The target is a BrnT family toxin from bacteria: MISWSRPCTFAAVHITGFHWDEGNINKSPEKHNVENWECEQIFFNEPLIILDDPKHSLTEKRWAVFGKTEAYRLIIVIFTKRGKLLRVISAIDMNQKERQFYEKNG

The starting binder is a nanobody, numbered sequentially along its chain: EVQLVESGGGVVQPGGSLRLSCVASRITELSPAMAWYRQTPGNQRDWLATILSSGSAGYADSVKGRFTVSRDNAKNTVYLQMNSLRPEDTALYYCRDKIRNYWGQGTLVTVSS

Structure prediction before any mutation:
Amino acid sequence: MISWSRPCTFAAVHITGFHWDEGNINKSPEKHNVENWECEQIFFNEPLIILDDPKHSLTEKRWAVFGKTEAYRLIIVIFTKRGKLLRVISAIDMNQKERQFYEKNG
Amino acid sequence: EVQLVESGGGVVQPGGSLRLSCVASRITELSPAMAWYRQTPGNQRDWLATILSSGSAGYADSVKGRFTVSRDNAKNTVYLQMNSLRPEDTALYYCRDKIRNYWGQGTLVTVSS
Repeated sequence: MISWSRPCTFAAVHITGFHWDEGNINKSPEKHNVENWECEQIFFNEPLIILDDPKHSLTEKRWAVFGKTEAYRLIIVIFTKRGKLLRVISAIDMNQKERQFYEKNG
Repeated sequence: EVQLVESGGGVVQPGGSLRLSCVASRITELSPAMAWYRQTPGNQRDWLATILSSGSAGYADSVKGRFTVSRDNAKNTVYLQMNSLRPEDTALYYCRDKIRNYWGQGTLVTVSS
């Protein structure tokens, strides 16, 4: 069960970039066929729905973003912050319930 | 309020090249996300390419390998280098500031067959 909370004020204008290294650069492309560029672009496409991810915040605060690519692919990206950089942890296509949630609330 | 002005369109033969420019004025910094689209009569605008302030860029499959987007932050300008042009590339080309959600008025590219 995902715990819902109102997201912190988040504005894409404050993103200066993304943090990619060997630990994350091939993870989503290889596991879920979501390219790193697809993960990046959704932060700049409306609508965005950003939720806290408290169940996975034992070591580092995480968020989930529901968004769409320019090709209208609907994905969820799990990410954390490293200063003004965002670090993608994982990305996956939305399932049917998640698409309904996104379309209703976006 | 930002103003976007596209230029560089014109008539070109198939296989030719054009370089489009999009100058953003009335702002101090170019948007973190700038994009190019094109539109043919009777159709929706098609996304072509996006460039982020990080330098990351992405392309629609139809133009990948032929078009290159770039930005010059000092000049508040975004470019679209279009190579190996085809008649189906004939369209009105738009620049978009994705954060402020502003569009330019477009520049016409005609690829004669």

All structures and changes in binding described here were predicted by computation, not measured.

## Step 1: A33N and S56N

The binder's A33, in CDR1, rested against target F44, while S56, in CDR2, lay on target W37 and hydrogen-bonded to E40. When A33N and S56N were modeled together, the complex was stabilized, and this became the best design so far. Both asparagines kept their predecessors' contacts. Elsewhere, binder W47 took over from T50 against target W37, and T50 hydrogen-bonded to target Q41. That adjustment may explain the gain, which cannot be assigned to either replacement alone.

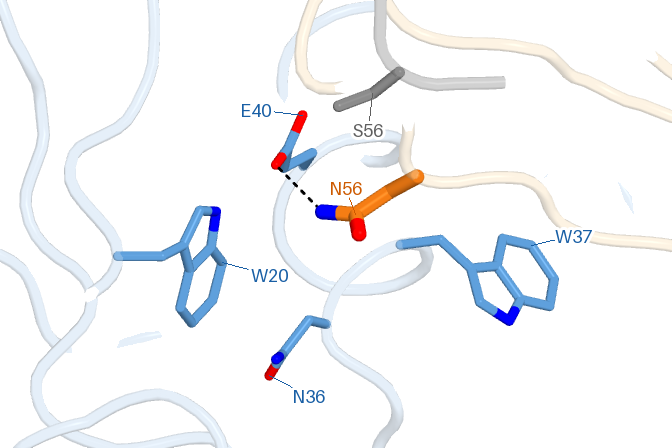
S56N is shown near target W37 and E40, with the old side chain gray, the new one orange and target residues blue. Each close-up shows one of several predicted models, with close polar atoms joined by dashes; the description keeps to bonds found in a majority of the models.

## Step 2: S54P and N56L

Binder S54 and N56, both in CDR2, each hydrogen-bonded to target E40, and N56 also leaned on target W37. Our model estimated that S54P with N56L greatly diminished binding, and the pair was dropped. No reliable placement emerged. Neither proline nor leucine has a side chain that donates hydrogen bonds, so E40 probably lost two partners at once.

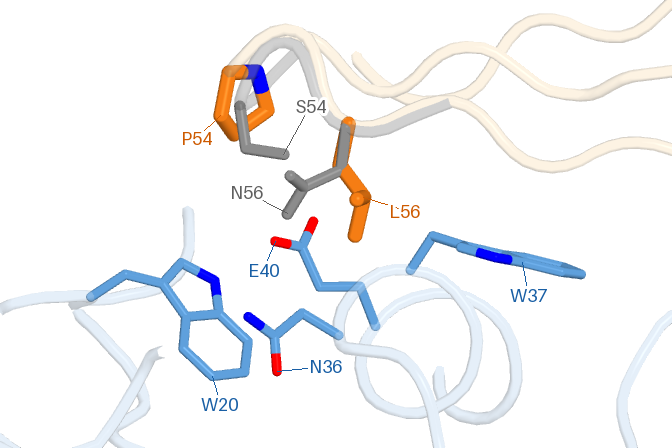
S54P and N56L are laid onto the earlier pose, near target W37 and E40.

## Step 3: L52R and S54H

In CDR2, L52 sat against target W37 and E40, while S54 bonded to E40. Binding-wise, the L52R and S54H variant was predicted to be severely impaired and was set aside. It could not be docked with confidence. Although arginine can pair with glutamate, two larger polar side chains may have crowded a surface that suited leucine.

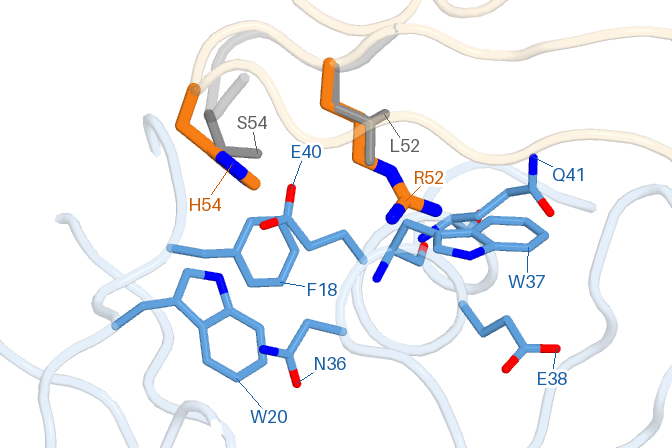
L52R and S54H are overlaid on the earlier pose, beside target W37, E40 and Q41.

## Step 4: N33A and N56R

Binder N33 touched target F44, and N56 engaged target W37 and E40. When it came to N33A with N56R, predicted binding got much worse, so both asparagines stayed. The model found no convincing arrangement. Because the starting design had docked with alanine at 33, arginine at 56 was the likelier cause, perhaps being too long for the space.

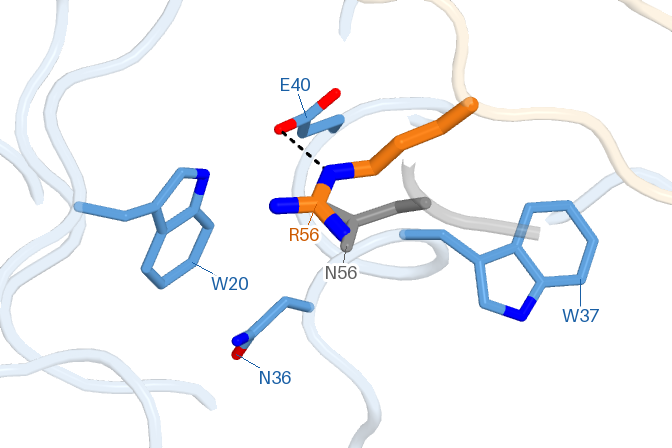
N56R is shown with target W20, N36, W37 and E40.

## Step 5: L52M and G58R

L52 lay against target W37 and E40, whereas G58, also in CDR2, only grazed W37. Within the binder, L52M and G58R sharply decreased predicted affinity, and neither was kept. The complex had no dependable geometry. Methionine preserves hydrophobic character, so suspicion fell more on the large, charged arginine replacing a glycine, though the two were not separated.

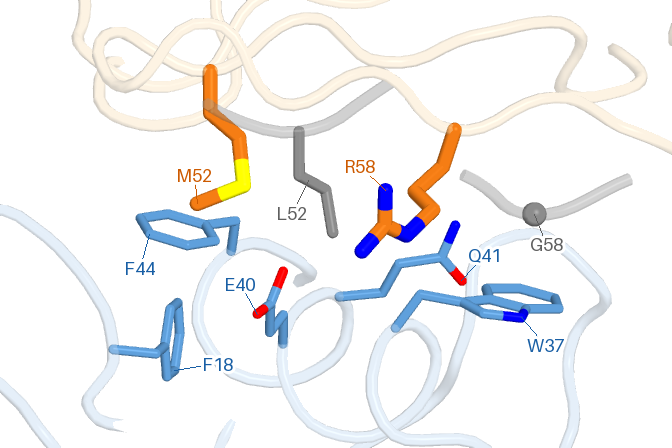
L52M and G58R are shown near target W37, E40 and Q41.

## Step 6: L52N and N56T

Binder L52 and N56 both contacted target W37 and E40. When L52N and N56T were modeled, the complex was destabilized, leaving the best design so far unchanged. The binder shifted: N52 touched and hydrogen-bonded to E40 but left W37, which T56 scarcely reached. Binder Y37 and T50 settled against target E70 and W37 respectively, while the bonds from T50 to Q41 and from S54 to E40 disappeared. The new contacts apparently did not repay those losses.

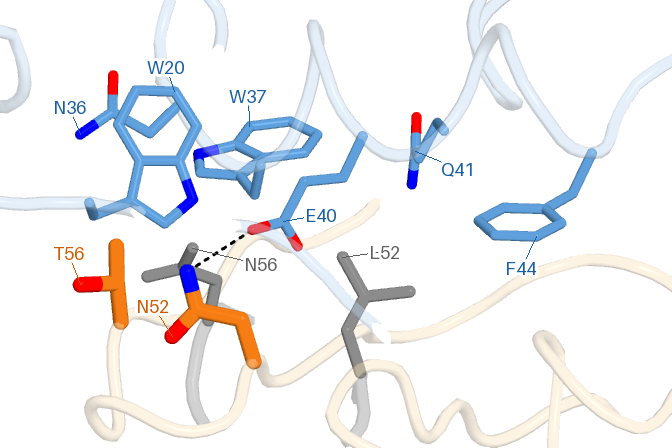
L52N and N56T are shown around target W37, E40 and Q41.

## Step 7: S54N and K98E

S54 bonded to target E40, while K98, in CDR3, formed a salt bridge with target E70 and a hydrogen bond with N45. Our model estimated that S54N with K98E diminished binding drastically, and both were discarded. No trustworthy complex was obtained. Reversing the charge at 98 would turn attraction to E70 into repulsion, a plausible cause, although S54N may have contributed.

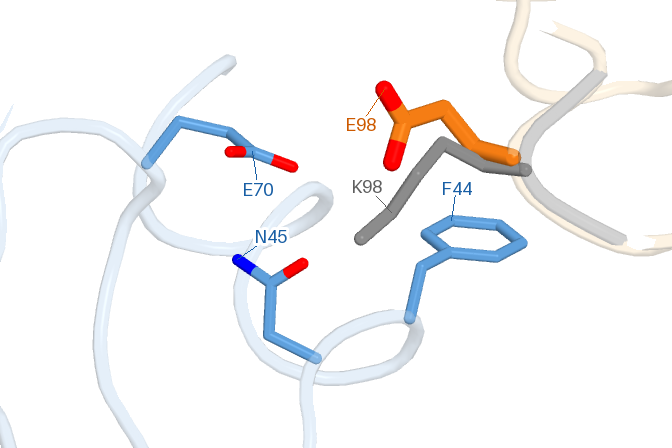
K98E is laid onto the earlier pose, near target F44, N45 and E70.

## Step 8: L52I and G58V

L52 pressed on target W37 and E40, and G58 lay at the fringe of W37. Binding-wise, the L52I and G58V variant was predicted to be badly impaired and went no further. Its position on the target was unresolved. Isoleucine is the same size as leucine, whereas valine adds bulk and restricts the backbone, making G58V the more natural suspect.

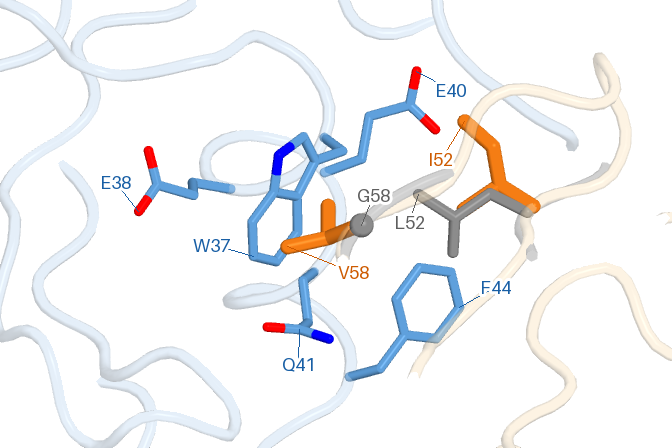
L52I and G58V are overlaid on the earlier pose, beside target W37, E40 and Q41.

## Step 9: N33D and G58Y

Binder N33 rested on target F44, and G58 brushed target W37. With N33D and G58Y, predicted binding got far worse, and the pair was rejected. No credible docking was found. Aspartate would bring negative charge toward an acidic surface, and tyrosine would need much more room than glycine, so either could have been responsible.

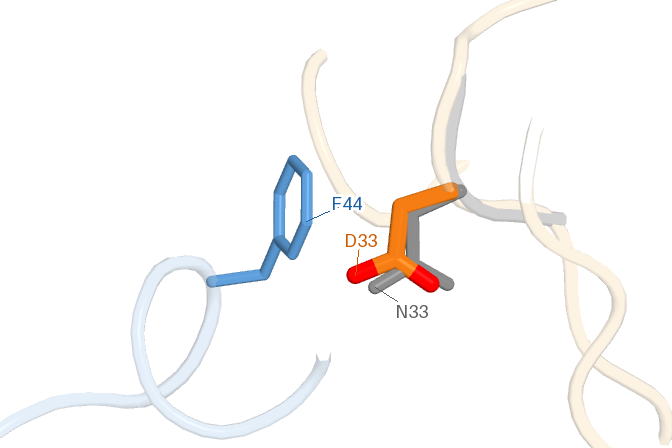
N33D is laid onto the earlier pose, next to target F44.

## Step 10: P32T and S54K

P32, in CDR1, made only glancing contact with target F44, while S54 hydrogen-bonded to target E40. Within the binder, P32T and S54K increased predicted affinity, giving a new best design so far. T32 had no steady contact, and K54 just skimmed target W20 and I25, but the binder moved. Its N33 left F44 to hydrogen-bond with E40, Y37 met target E70, and L52 reached target N36, while N56 lost its hold on W37 and E40. The gain probably came from this reseating, which also showed that the bond from position 54 to E40 was dispensable.

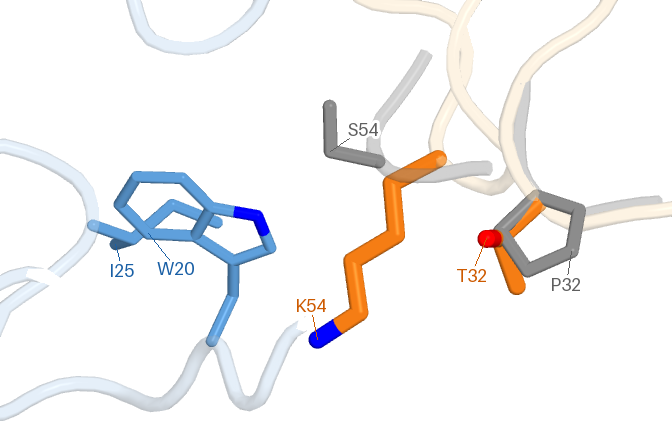
S54K and P32T are shown with target W20 and I25, the old binder laid onto the new pose.

## Step 11: N56Q and G58R

Binder N56 now lightly touched target E35, N36 and W37, and G58 still grazed W37. When N56Q and G58R were modeled, the complex was strongly destabilized, and neither was retained. The model could not settle on a placement. Both replacements added bulk near W37, suggesting that light contact did not mean spare room.

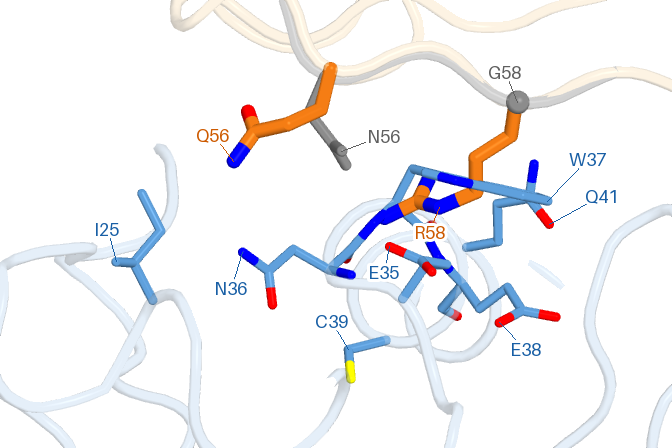
N56Q and G58R are overlaid on the earlier pose, near target E35, N36 and W37.

## Step 12: L52I and Y59F

L52 lay against target N36, W37 and E40, while Y59, in CDR2, had marginal contact with W37. Our model estimated that L52I with Y59F boosted binding, and this became the best design so far. Both residues kept the same partners. Binder N56 gained a hydrogen bond to the W37 backbone, while I99 lost contact with target F18. Subtle reshaping may have positioned CDR2 better, though neither replacement was isolated. Isoleucine's acceptance here also strengthened the case against G58V in step 8.

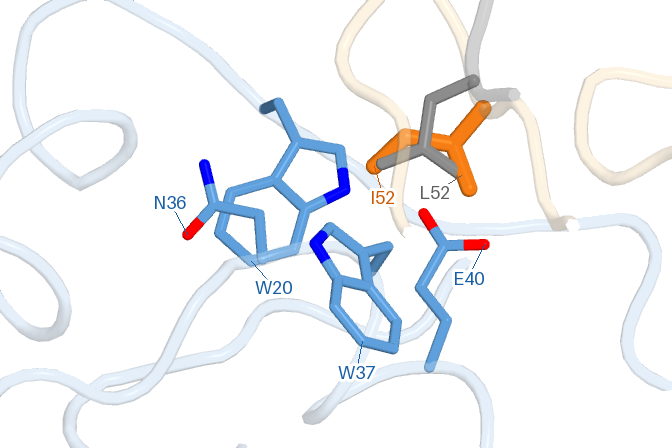
L52I is shown against target N36, W37 and E40.

## Step 13: T32Y and I52L

Binder T32 now skimmed target G17, and I52 sat against target N36, W37 and E40. Binding-wise, the T32Y and I52L variant was predicted to be heavily impaired and was abandoned. Y32 nestled against target G17, F18 and F44, and K98 bonded to N45. However, L52 missed N36, Y37 left E70, and the bonds from N33 to E40 and from N56 to the W37 backbone broke. Since leucine had served in earlier designs, the bulky tyrosine may have pulled the binder away from those contacts.

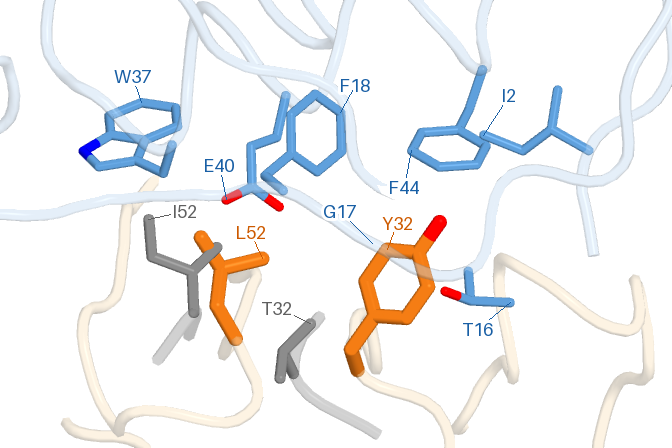
T32Y and I52L are shown with target G17, F18, W37, E40 and F44.

## Step 14: N33S and I52E

N33 hydrogen-bonded to target E40, which I52 touched along with N36 and W37. When it came to N33S with I52E, predicted binding got much worse, so both were left behind. No well-defined complex resulted. Glutamate at 52 would probably repel E40, and serine might be too short to preserve the bond from 33.

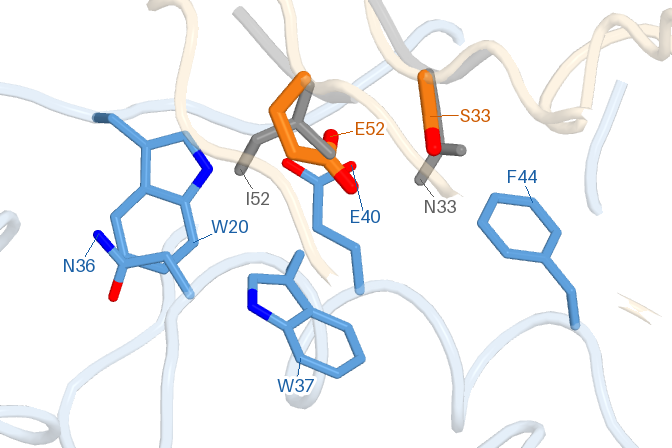
N33S and I52E are laid onto the earlier pose, near target W37, E40 and F44.

## Step 15: I52M and F59I

I52 contacted target N36, W37 and E40, while F59 brushed W37. Within the binder, I52M and F59I greatly decreased predicted affinity and were not carried forward. M52 kept N36 and W37 but traded E40 for target W20, I59 made no lasting contact, and N56 lost its bond to the W37 backbone. A longer residue at 52 or the missing ring at 59 may have displaced CDR2, though these modest changes did not fully explain so large a drop.

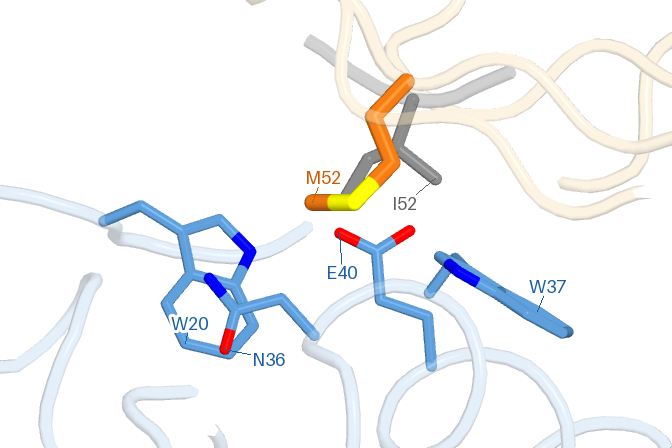
I52M is shown among target W20, N36, W37 and E40.

## Step 16: I52L and G58S

I52 rested on target N36, W37 and E40, with G58 at the edge of W37. When I52L and G58S were modeled, the complex was severely destabilized, and the pair was dropped. The binder could not be placed reliably. Leucine had docked before, so even a small side chain at 58 may have been too much, although a cost from I52L could not be excluded.

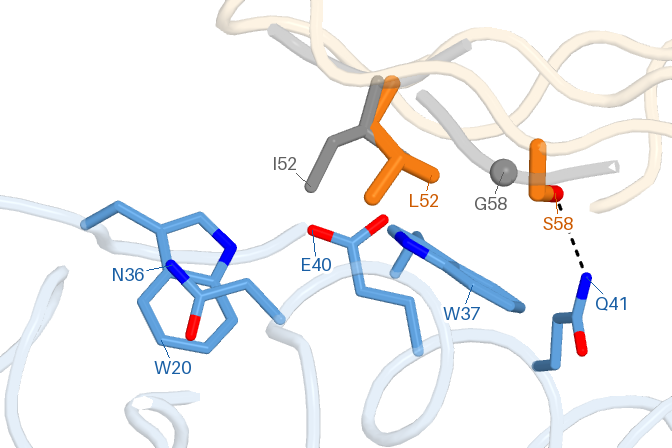
I52L and G58S are shown near target N36, W37, E40 and Q41.

## What the predictions favor

The best design overall came from step 12 and carried P32T, A33N, L52I, S54K, S56N and Y59F. It had a confidently modeled interface and was predicted to bind far better than the start.

Its sequence was: EVQLVESGGGVVQPGGSLRLSCVASRITELSTNMAWYRQTPGNQRDWLATIISKGNAGFADSVKGRFTVSRDNAKNTVYLQMNSLRPEDTALYYCRDKIRNYWGQGTLVTVSS

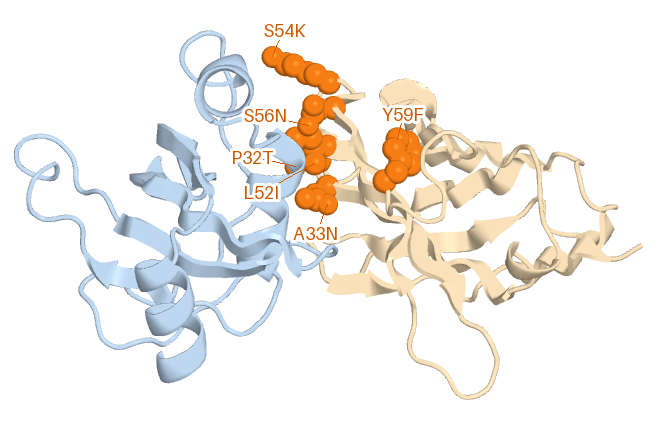
The whole final complex is shown with the target pale blue, the binder pale orange and side chains that differ from the start as orange spheres.

The predictions favor a close fit around target W37, with a compact hydrophobic residue at binder position 52, preferably isoleucine, and framework W47 alongside. Small polar side chains supply hydrogen bonds: binder N33 to target E40, T50 to Q41, and N56 to the W37 backbone, while the backbone of binder A57 also bonds to W37. Target E70 favors a positive partner in K98, supported by binder Y37 and W47. Binder K98 and I99 cover target F44, and I99 also reaches T16. Threonine at 32, lysine at 54 and phenylalanine at 59 belong to the favored combination despite little direct contact.

The predictions argue against negative charge facing E40 or E70, polar or longer residues at 52, larger ones at 56, and a bulky ring at 32. Glycine looks safest at 58, since every variant replacing it lost a reliable placement. Because replacements always came in pairs, these preferences remain inferences about individual positions.